# Shaping an antibody against a single-stranded DNA-binding protein

The target is a single-stranded DNA-binding protein from Bacteroidales, a member of a family that coats exposed DNA during replication and repair. The site is a patch of beta strands and neighbouring loops, and the binder is an antibody variable fragment.

Target sequence: MNKVFLVGNVGKDPEVKYLDQGKVVATFPVATTERGFTAPDGTVVQPQTEWHKVVAWGHSAKFAEQYIKCGNKVFIEGKLSTRSWVDSAGVTRYSTEVVVVNMEGMTAGKPKEDEAPMPNTPPF

Starting antibody: VH: EVQLLESGGGLVQPGGSLRLSCAASGFTFSSYAMSWVRQAPGKGLEWVSTIFGGSDFIYDAESVKGRFTISRDNSKNTLYLQMNSLRAEDTAVYYCAKDTLGATKDDKGDIEFPWGQGTLVTVSS VL: QSALTQPRSVSGSPGQSVTISCTGTRSDNINLKLVSWYQQHPGKAPKVIIYDVSKRSSGVPDRFSGSKSGNTASLTISGLQAEDEADYYCSAPAGNSQLFGGGTKVTVL

Predicted starting complex, target first:
């Protein structure tokens, strides 16, 4: 089983690319933060934030393009996928991505006059 | 103590290059988006570039795209700006800043957004 | 000109309140839910006063407050003091860019 669940904040508007044969991909950063606390010995542990590269394909990409904006809170159900490549200096590089299976907006509010409300369920 | 310390500024001819560095301490560097912001003499603030934690997301102002490259080394707590093809209009004080985007959303504890003291870049014949 | 419009200057007497506006001029890409405010004294680096519309940075007195309504964000300084004389900038994301307003000089009379 390869599953990951994120509830976090979108760091920037999704970057969307329309590819051949009607394929579409959206990528955007999502931050998840662990709370800070004070340990019994008085040590202060600061909050820790992890930035995730979220990748959405097809209908999820179109949902992200239309409804996901910088500062929105989102729920992501996805899977981990690590890509590698060799850069121009011959160094192997890695990028771990969260590939969306299901995504929901968590920012409640009134829609704009000319927009539909953000759906809380998968488009499919 | 939270600190940002820029270095690498100086006088350079048009078409030249400089690399700025910003040493960070006192906070978990990898948790935050980091930015370069510049201020020409007697002018307002202008955003230059932002890099998110993990280095996968980089955003550049249109005026510097293709000429400047932001980068970070989280193992050294250091932010960089490689500036190429410099022009007179790039003359400014360059500030390193911990960005306000992606900050902790639970409002617990004190939240600081330090800026460095700035480093002057002068592009002149 | 910046797409975030601020007045060039505002002034007030000690103990009074001043308000600085920051208005998006032409875009639904400007996200004022993430507006931040910066204070800059002459010869010094900018300092973040307000982030996320209304949240004060560490150590900022509660006489500084932020709000937004529609397409305008506002910074209010109540109980104006001499050390509040400075330049003030608003900033907000706009698509994949970050915008700064043109700045407002606050003068304490």
């Amino acid at each position: 089983m390869n599953k990951v669940f994120l509830v976090g904040n979108v760091g920037k508007d999704p970057e969307v690319k329309y590819l051949d044969q009607g394929k579409v991909v959206a990528t955007f950063p999502v931050a998840t933060t662990e709370r800070g606390f004070t340990a019994p010995d008085g040590t202060v542990v600061q909050p820790q934030t992890e930035w995730h590269k979220v990748v959405a394909w097809g209908h999820s990409a179109k949902f992200a393009e239309q409804y996901i904006k910088c500062g929105n809170k989102v729920f992501i159900e996805g899977k981990l996928s690590t890509r590698s490549w060799v850069d121009s200096a011959g160094v192997t590089r890695y990028s771990t991505e969260v590939v969306v299976v299901n995504m929901e907006g968590m920012t409640a509010g009134k829609p704009k006059e000319d927009e539909a409300p953000m759906p809380n369920t998968p488009p499919f | 103590e939270v600190q940002l310390l820029e270095s690498g500024g100086g006088l350079v001819q048009p078409g030249g290059s400089l690399r700025l560095s910003c040493a960070a301490s006192g906070f978990t560097f990898s948790s935050y988006a980091m930015s370069w912001v510049r201020q020409a003499p007697g002018k307002g603030l202008e955003w230059v570039s932002t890099i998110f934690g993990g280095s996968d997301f980089i955003y550049d102002a249109e005026s510097v795209k293709g000429r400047f490259t932001i980068s970070r080394d989280n193992s050294k707590n250091t932010l960089y700006l490689q500036m190429n093809s410099l022009r007179a209009e790039d003359t400014a004080v360059y500030y390193c800043a911990k960005d306000t985007l992606g900050a902790t959303k639970d409002d617990k504890g004190d939240i600081e957004f330090p800026w460095g003291q700035g480093t002057l870049v002068t592009v002149s014949s | 000109q910046s797409a975030l419009t601020q007045p060039r200057s505002v002034s007030g007497s000690p103990g009074q309140s001043v308000t600085i506006s920051c208005t998006g001029t032409r875009s639904d890409n400007i996200n004022l839910k993430l507006v931040s405010w910066y204070q800059q004294h002459p010869g010094k680096a900018p300092k973040v006063i307000i982030y996320d519309v209304s949240k004060r940075s560490s150590g900022v007195p509660d006489r500084f407050s932020g709000s937004k309504s529609g397409n305008t964000a506002s910074l209010t300084i109540s109980g104006l003091q001499a050390e509040d004389e400075a330049d003030y900038y608003c900033s907000a994301p706009a698509g994949n860019s970050q915008l700064f307003g043109g700045g407002t000089k606050v003068t304490v009379l």

Residues are numbered sequentially along each chain, without an antibody numbering scheme. All structures and binding outcomes here are computational estimates, and none has been measured.

At the start, heavy-chain Phe52 lies against target Gly11, Lys12 and Trp51, and heavy-chain Ser31 hydrogen-bonds to target Thr49 and Trp51. The light chain meets the target loop at Cys70. Each mutant is built on the best design so far and compared with it.

## CDR-H2 and the light-chain loops

What happens when heavy-chain Asp56 is changed to Thr?

Result: Computed binding goes down. Asp56 rests against target Lys53, whereas the mutant cannot be placed reliably on the target. Losing a negative charge beside a lysine is a plausible cause.

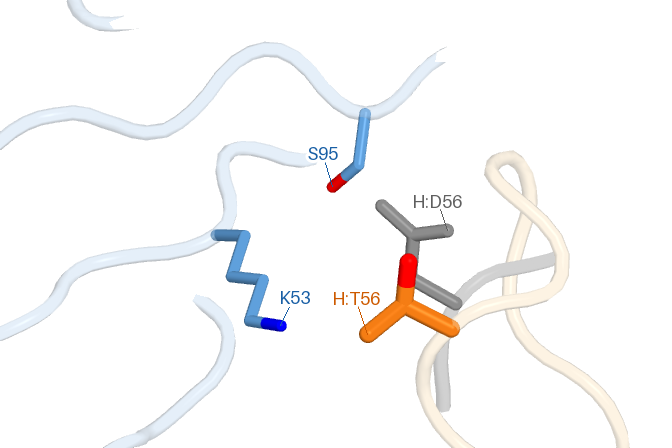
Heavy-chain Asp56 to Thr near target Lys53 and Ser95, with the old side chain gray, the new one orange and target residues blue. Each close-up shows one of several predicted models, with close polar atoms joined by dashes; the description keeps to bonds found in a majority of the models.

What does light-chain Lys33 to Arg do?

Result: Predicted binding is about the same, so Lys stays. The lysine has no steady partner, while arginine reaches target Lys112. That contact pairs two positive side chains, which may be why it adds nothing evident.

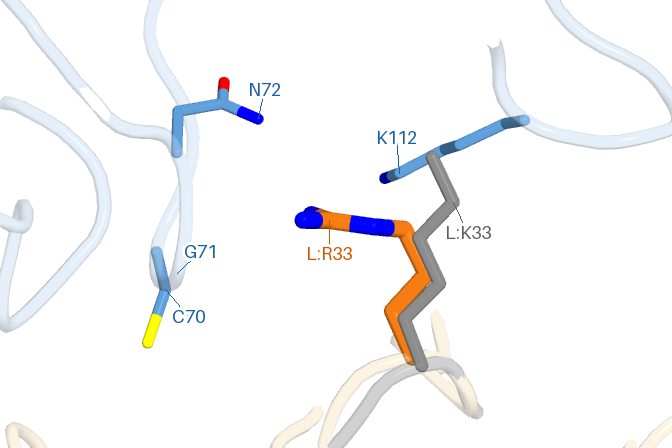
Light-chain Lys33 to Arg, with target Cys70, Gly71, Asn72 and Lys112.

How does the complex respond to light-chain Leu34 to Phe?

Result: The mutation is predicted to destabilize it. Leu34 fits against target Cys70 and Gly71, and with Phe no dependable binding arrangement emerges. A larger, rigid ring may not fit against this loop.

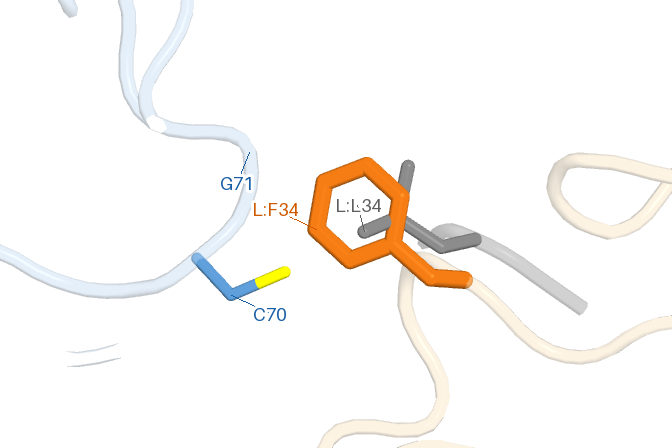
Light-chain Leu34 to Phe beside target Cys70 and Gly71.

What if light-chain Leu34 to Phe comes with light-chain Asn96 to Gln?

Result: The pair is expected to reduce affinity. Beforehand, Leu34 meets the target's Cys70 loop and Asn96 only grazes target Lys12 and Asp13. The mutant's position is too uncertain to show what either new side chain does.

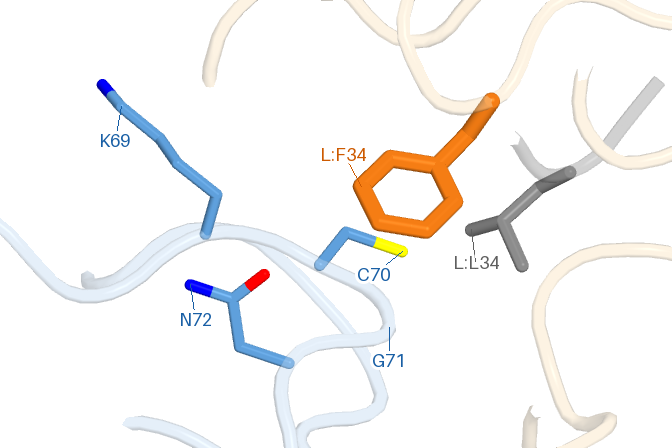
Light-chain Leu34 to Phe in the Gln96 double mutant, with target Lys69, Cys70, Gly71 and Asn72.

And light-chain Leu34 to Phe with light-chain Asn96 to Thr?

Result: The modelled interface deteriorates, and the starting design stands. No trustworthy contacts replace those of Leu34 and Asn96. Phe34 is the likely culprit, since it also does harm alone.

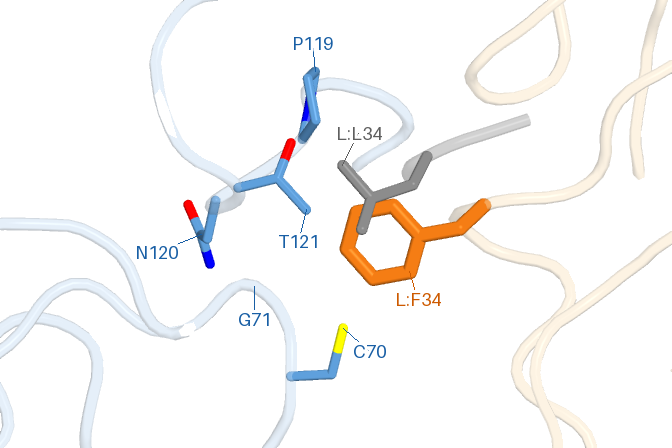
Light-chain Leu34 to Phe in the Thr96 double mutant, with target Cys70, Gly71 and Pro119 through Thr121.

## The target loop around Pro47

What follows from heavy-chain Thr28 to Tyr together with heavy-chain Thr104 to Leu?

Result: The pair is predicted to strengthen binding, and both mutations are carried forward. Thr28 touches and hydrogen-bonds to target Gln48; Tyr gives up that bond but lies along Gln46, Pro47 and Gln48. Leu104 keeps the threonine's contact with target Thr33 and extends to Pro47 and Thr49.

Aromatic and aliphatic side chains both pack well against proline, so broader nonpolar contact may explain the gain. Because the mutations arrive together, neither can claim it alone.

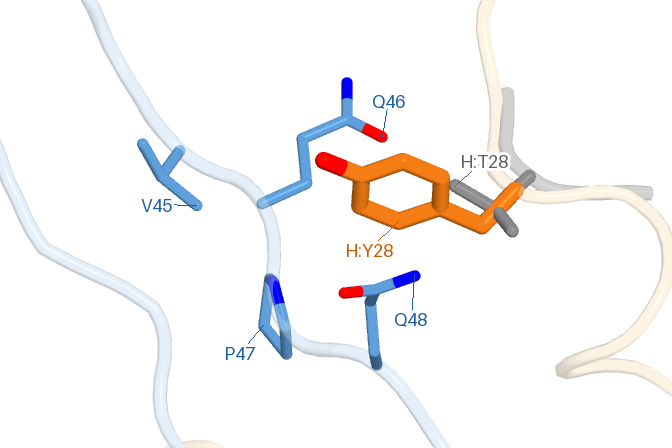
Heavy-chain Thr28 to Tyr, with target Val45, Gln46, Pro47 and Gln48.

## Around target Cys70, Lys53 and Trp51

With heavy-chain Tyr28 and Leu104 in place, how does light-chain Leu34 to Phe fare?

Result: Computed binding goes down sharply. Leucine's fit against target Cys70 and Gly71 again gives way to an unresolved arrangement, so the heavy-chain changes do not appear to make room for the ring.

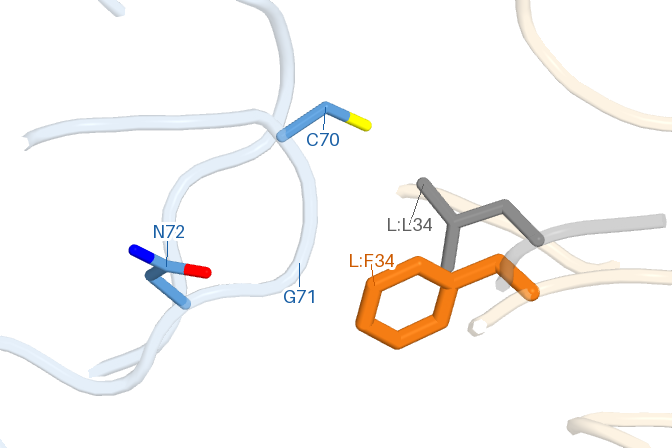
Light-chain Leu34 to Phe, with target Cys70, Gly71 and Asn72.

What about heavy-chain Asp56 to Thr on this same background?

Result: It is predicted to weaken binding greatly. Asp56 now hydrogen-bonds to target Ser95 as well as touching Lys53, while the mutant has no convincing placement. Threonine can form hydrogen bonds too, but its neutral, branched side chain is apparently a poor substitute for the carboxylate.

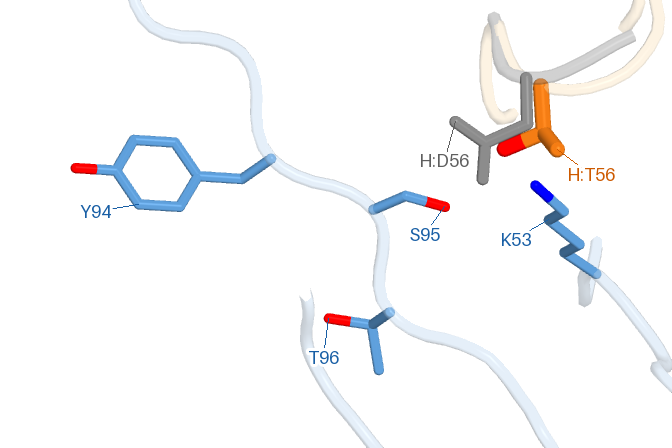
Heavy-chain Asp56 to Thr, overlaid on the earlier design's pose, with target Lys53, Tyr94, Ser95 and Thr96.

What does heavy-chain Gly102 to Trp do in CDR-H3?

Result: The modelled interface deteriorates severely, and Gly stays. Glycine just brushes target Trp51, and with tryptophan the antibody finds no clear seat. There may be no room for the bulk, or the loop may need a backbone shape that glycine adopts easily.

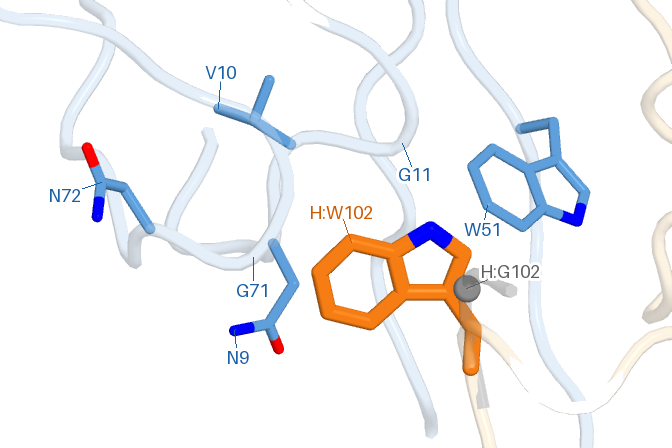
Heavy-chain Gly102 to Trp among target Asn9, Val10, Gly11, Trp51, Gly71 and Asn72.

## CDR-L3 and CDR-H1

What is the effect of light-chain Asn96 to Gln by itself?

Result: This mutation is expected to enhance affinity, and it joins the best design so far. Asn only skims target Lys12, Asp13 and Glu15, whereas Gln hydrogen-bonds to the backbone of Asp13. An extra methylene seems to bring the same amide within reach. In the earlier double mutant, Phe34 may have hidden this benefit, although the heavy chain also differs there.

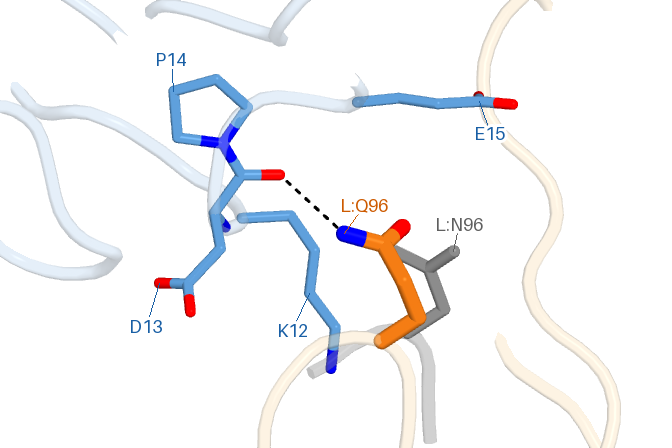
Light-chain Asn96 to Gln, with target Lys12, Asp13, Pro14 and Glu15.

What happens with heavy-chain Tyr28 to Thr plus light-chain Gln98 to Leu?

Result: Together they are predicted to destabilize the complex markedly, and neither is kept. Where Tyr28 lies along target Gln46 through Gln48, Thr makes only glancing contact. Leu98 loses the glutamine's faint touch on target Lys12. The antibody also shifts, bringing light-chain Asp52 against target Pro122. Losing the ring may matter, but the two effects cannot be separated.

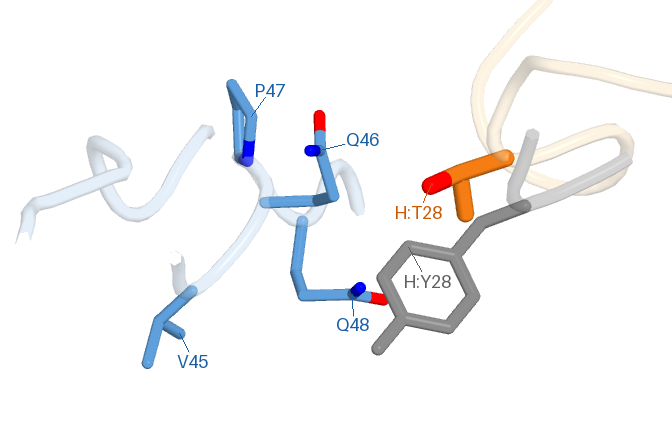
Heavy-chain Tyr28 to Thr beside target Val45 through Gln48.

## CDR-H2 and CDR-H1

How does heavy-chain Gly53 to Leu affect binding?

Result: Computed binding goes down, so Gly remains. Leucine packs against target Trp51, which glycine hardly reaches. Elsewhere, heavy-chain Asp56 gains a salt bridge to target Lys53, and heavy-chain Leu101 meets target Cys70. These added contacts do not explain the loss.

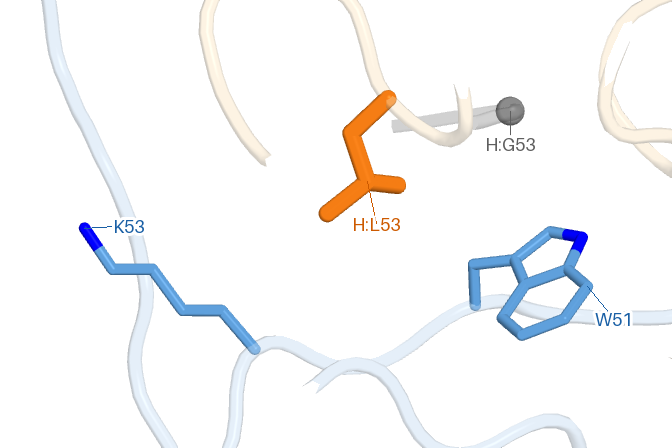
Heavy-chain Gly53 to Leu, with target Trp51 and Lys53.

What comes of heavy-chain Phe57 to Met?

Result: The modelled interface improves, and Met57 is carried forward. Phe covers target Thr27, Phe28, Pro29 and Lys53, while Met keeps only Pro29 and Lys53. The gains lie elsewhere: heavy-chain Asp56 forms a salt bridge with target Lys53, and light-chain Gln96 hydrogen-bonds to the backbone of target Pro14 and rests against Glu15. A slimmer, flexible side chain may let the rest of the antibody settle more comfortably.

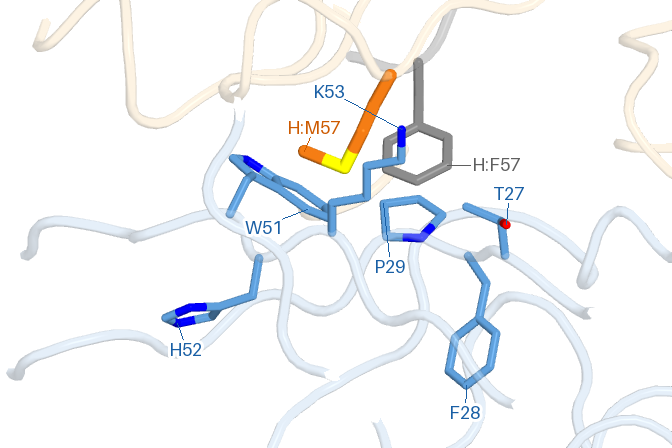
Heavy-chain Phe57 to Met, with target Thr27 through Pro29 and Trp51 through Lys53.

Where does heavy-chain Tyr28 to His lead?

Result: Expected affinity is essentially unchanged, and Tyr is retained. Histidine keeps the contact with target Gln48 but loses Gln46 and Pro47. This suggests that a flat ring against Gln48 may be enough, without the full reach of tyrosine.

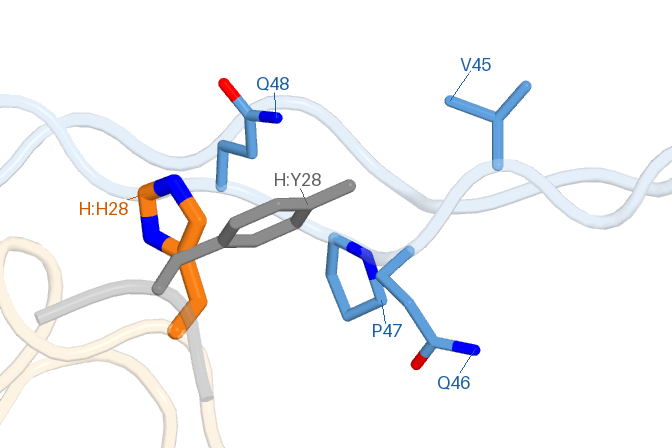
Heavy-chain Tyr28 to His next to target Val45 through Gln48.

What does heavy-chain Met57 to Tyr do?

Result: It is predicted to weaken binding substantially, so Met stays. Tyrosine keeps the contacts with target Pro29 and Lys53, adds packing against Thr27 and Phe28, and hydrogen-bonds to both their backbones and the Thr27 side chain. The contacts alone do not account for the drop. Since Phe and Tyr each fare worse than Met, a rigid ring here may hinder the fit of the wider interface.

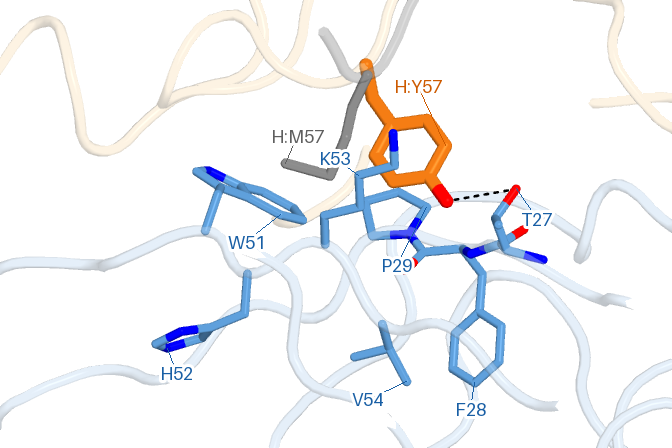
Heavy-chain Met57 to Tyr, with target Thr27 through Pro29 and Trp51 through Val54.

## The whole interface

The best design overall combines heavy-chain Thr28 to Tyr, Phe57 to Met and Thr104 to Leu with light-chain Asn96 to Gln. Its predicted binding is far stronger than that of the starting antibody, and its interface is modelled with confidence.

Final antibody: VH: EVQLLESGGGLVQPGGSLRLSCAASGFYFSSYAMSWVRQAPGKGLEWVSTIFGGSDMIYDAESVKGRFTISRDNSKNTLYLQMNSLRAEDTAVYYCAKDTLGALKDDKGDIEFPWGQGTLVTVSS VL: QSALTQPRSVSGSPGQSVTISCTGTRSDNINLKLVSWYQQHPGKAPKVIIYDVSKRSSGVPDRFSGSKSGNTASLTISGLQAEDEADYYCSAPAGQSQLFGGGTKVTVL

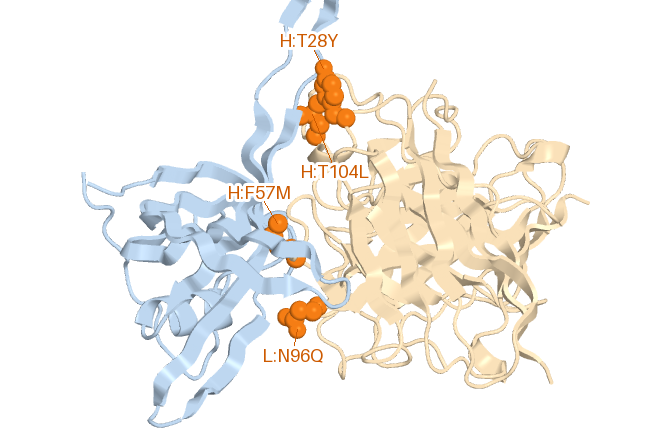
The whole final complex, with the target pale blue, the antibody pale orange and side chains that differ from the start as orange spheres.

What, then, does this target want? The predictions favor keeping a core in which heavy-chain Phe52 and Tyr59 cover target Lys12 and Pro29, while heavy-chain Ser31 hydrogen-bonds to target Thr49 and Trp51. Beside it, they favor acidic heavy-chain Asp56, which engages target Lys53, Trp85 and Ser95, and flexible heavy-chain Met57. A ring at heavy-chain position 28 suits target Gln48, in company with heavy-chain Leu104 against target Thr33.

On the light chain, the predictions favor Asn31 and Leu34 at target Cys70, and an amide at position 96 long enough to reach the target backbone at Asp13 and Pro14. They argue against Phe at light-chain position 34 and, on the heavy chain, against Thr at 56, aromatic rings at 57 and bulky replacements for Gly53 or Gly102. On this modelled surface, a side chain that touches more of the target does not necessarily make a better binder.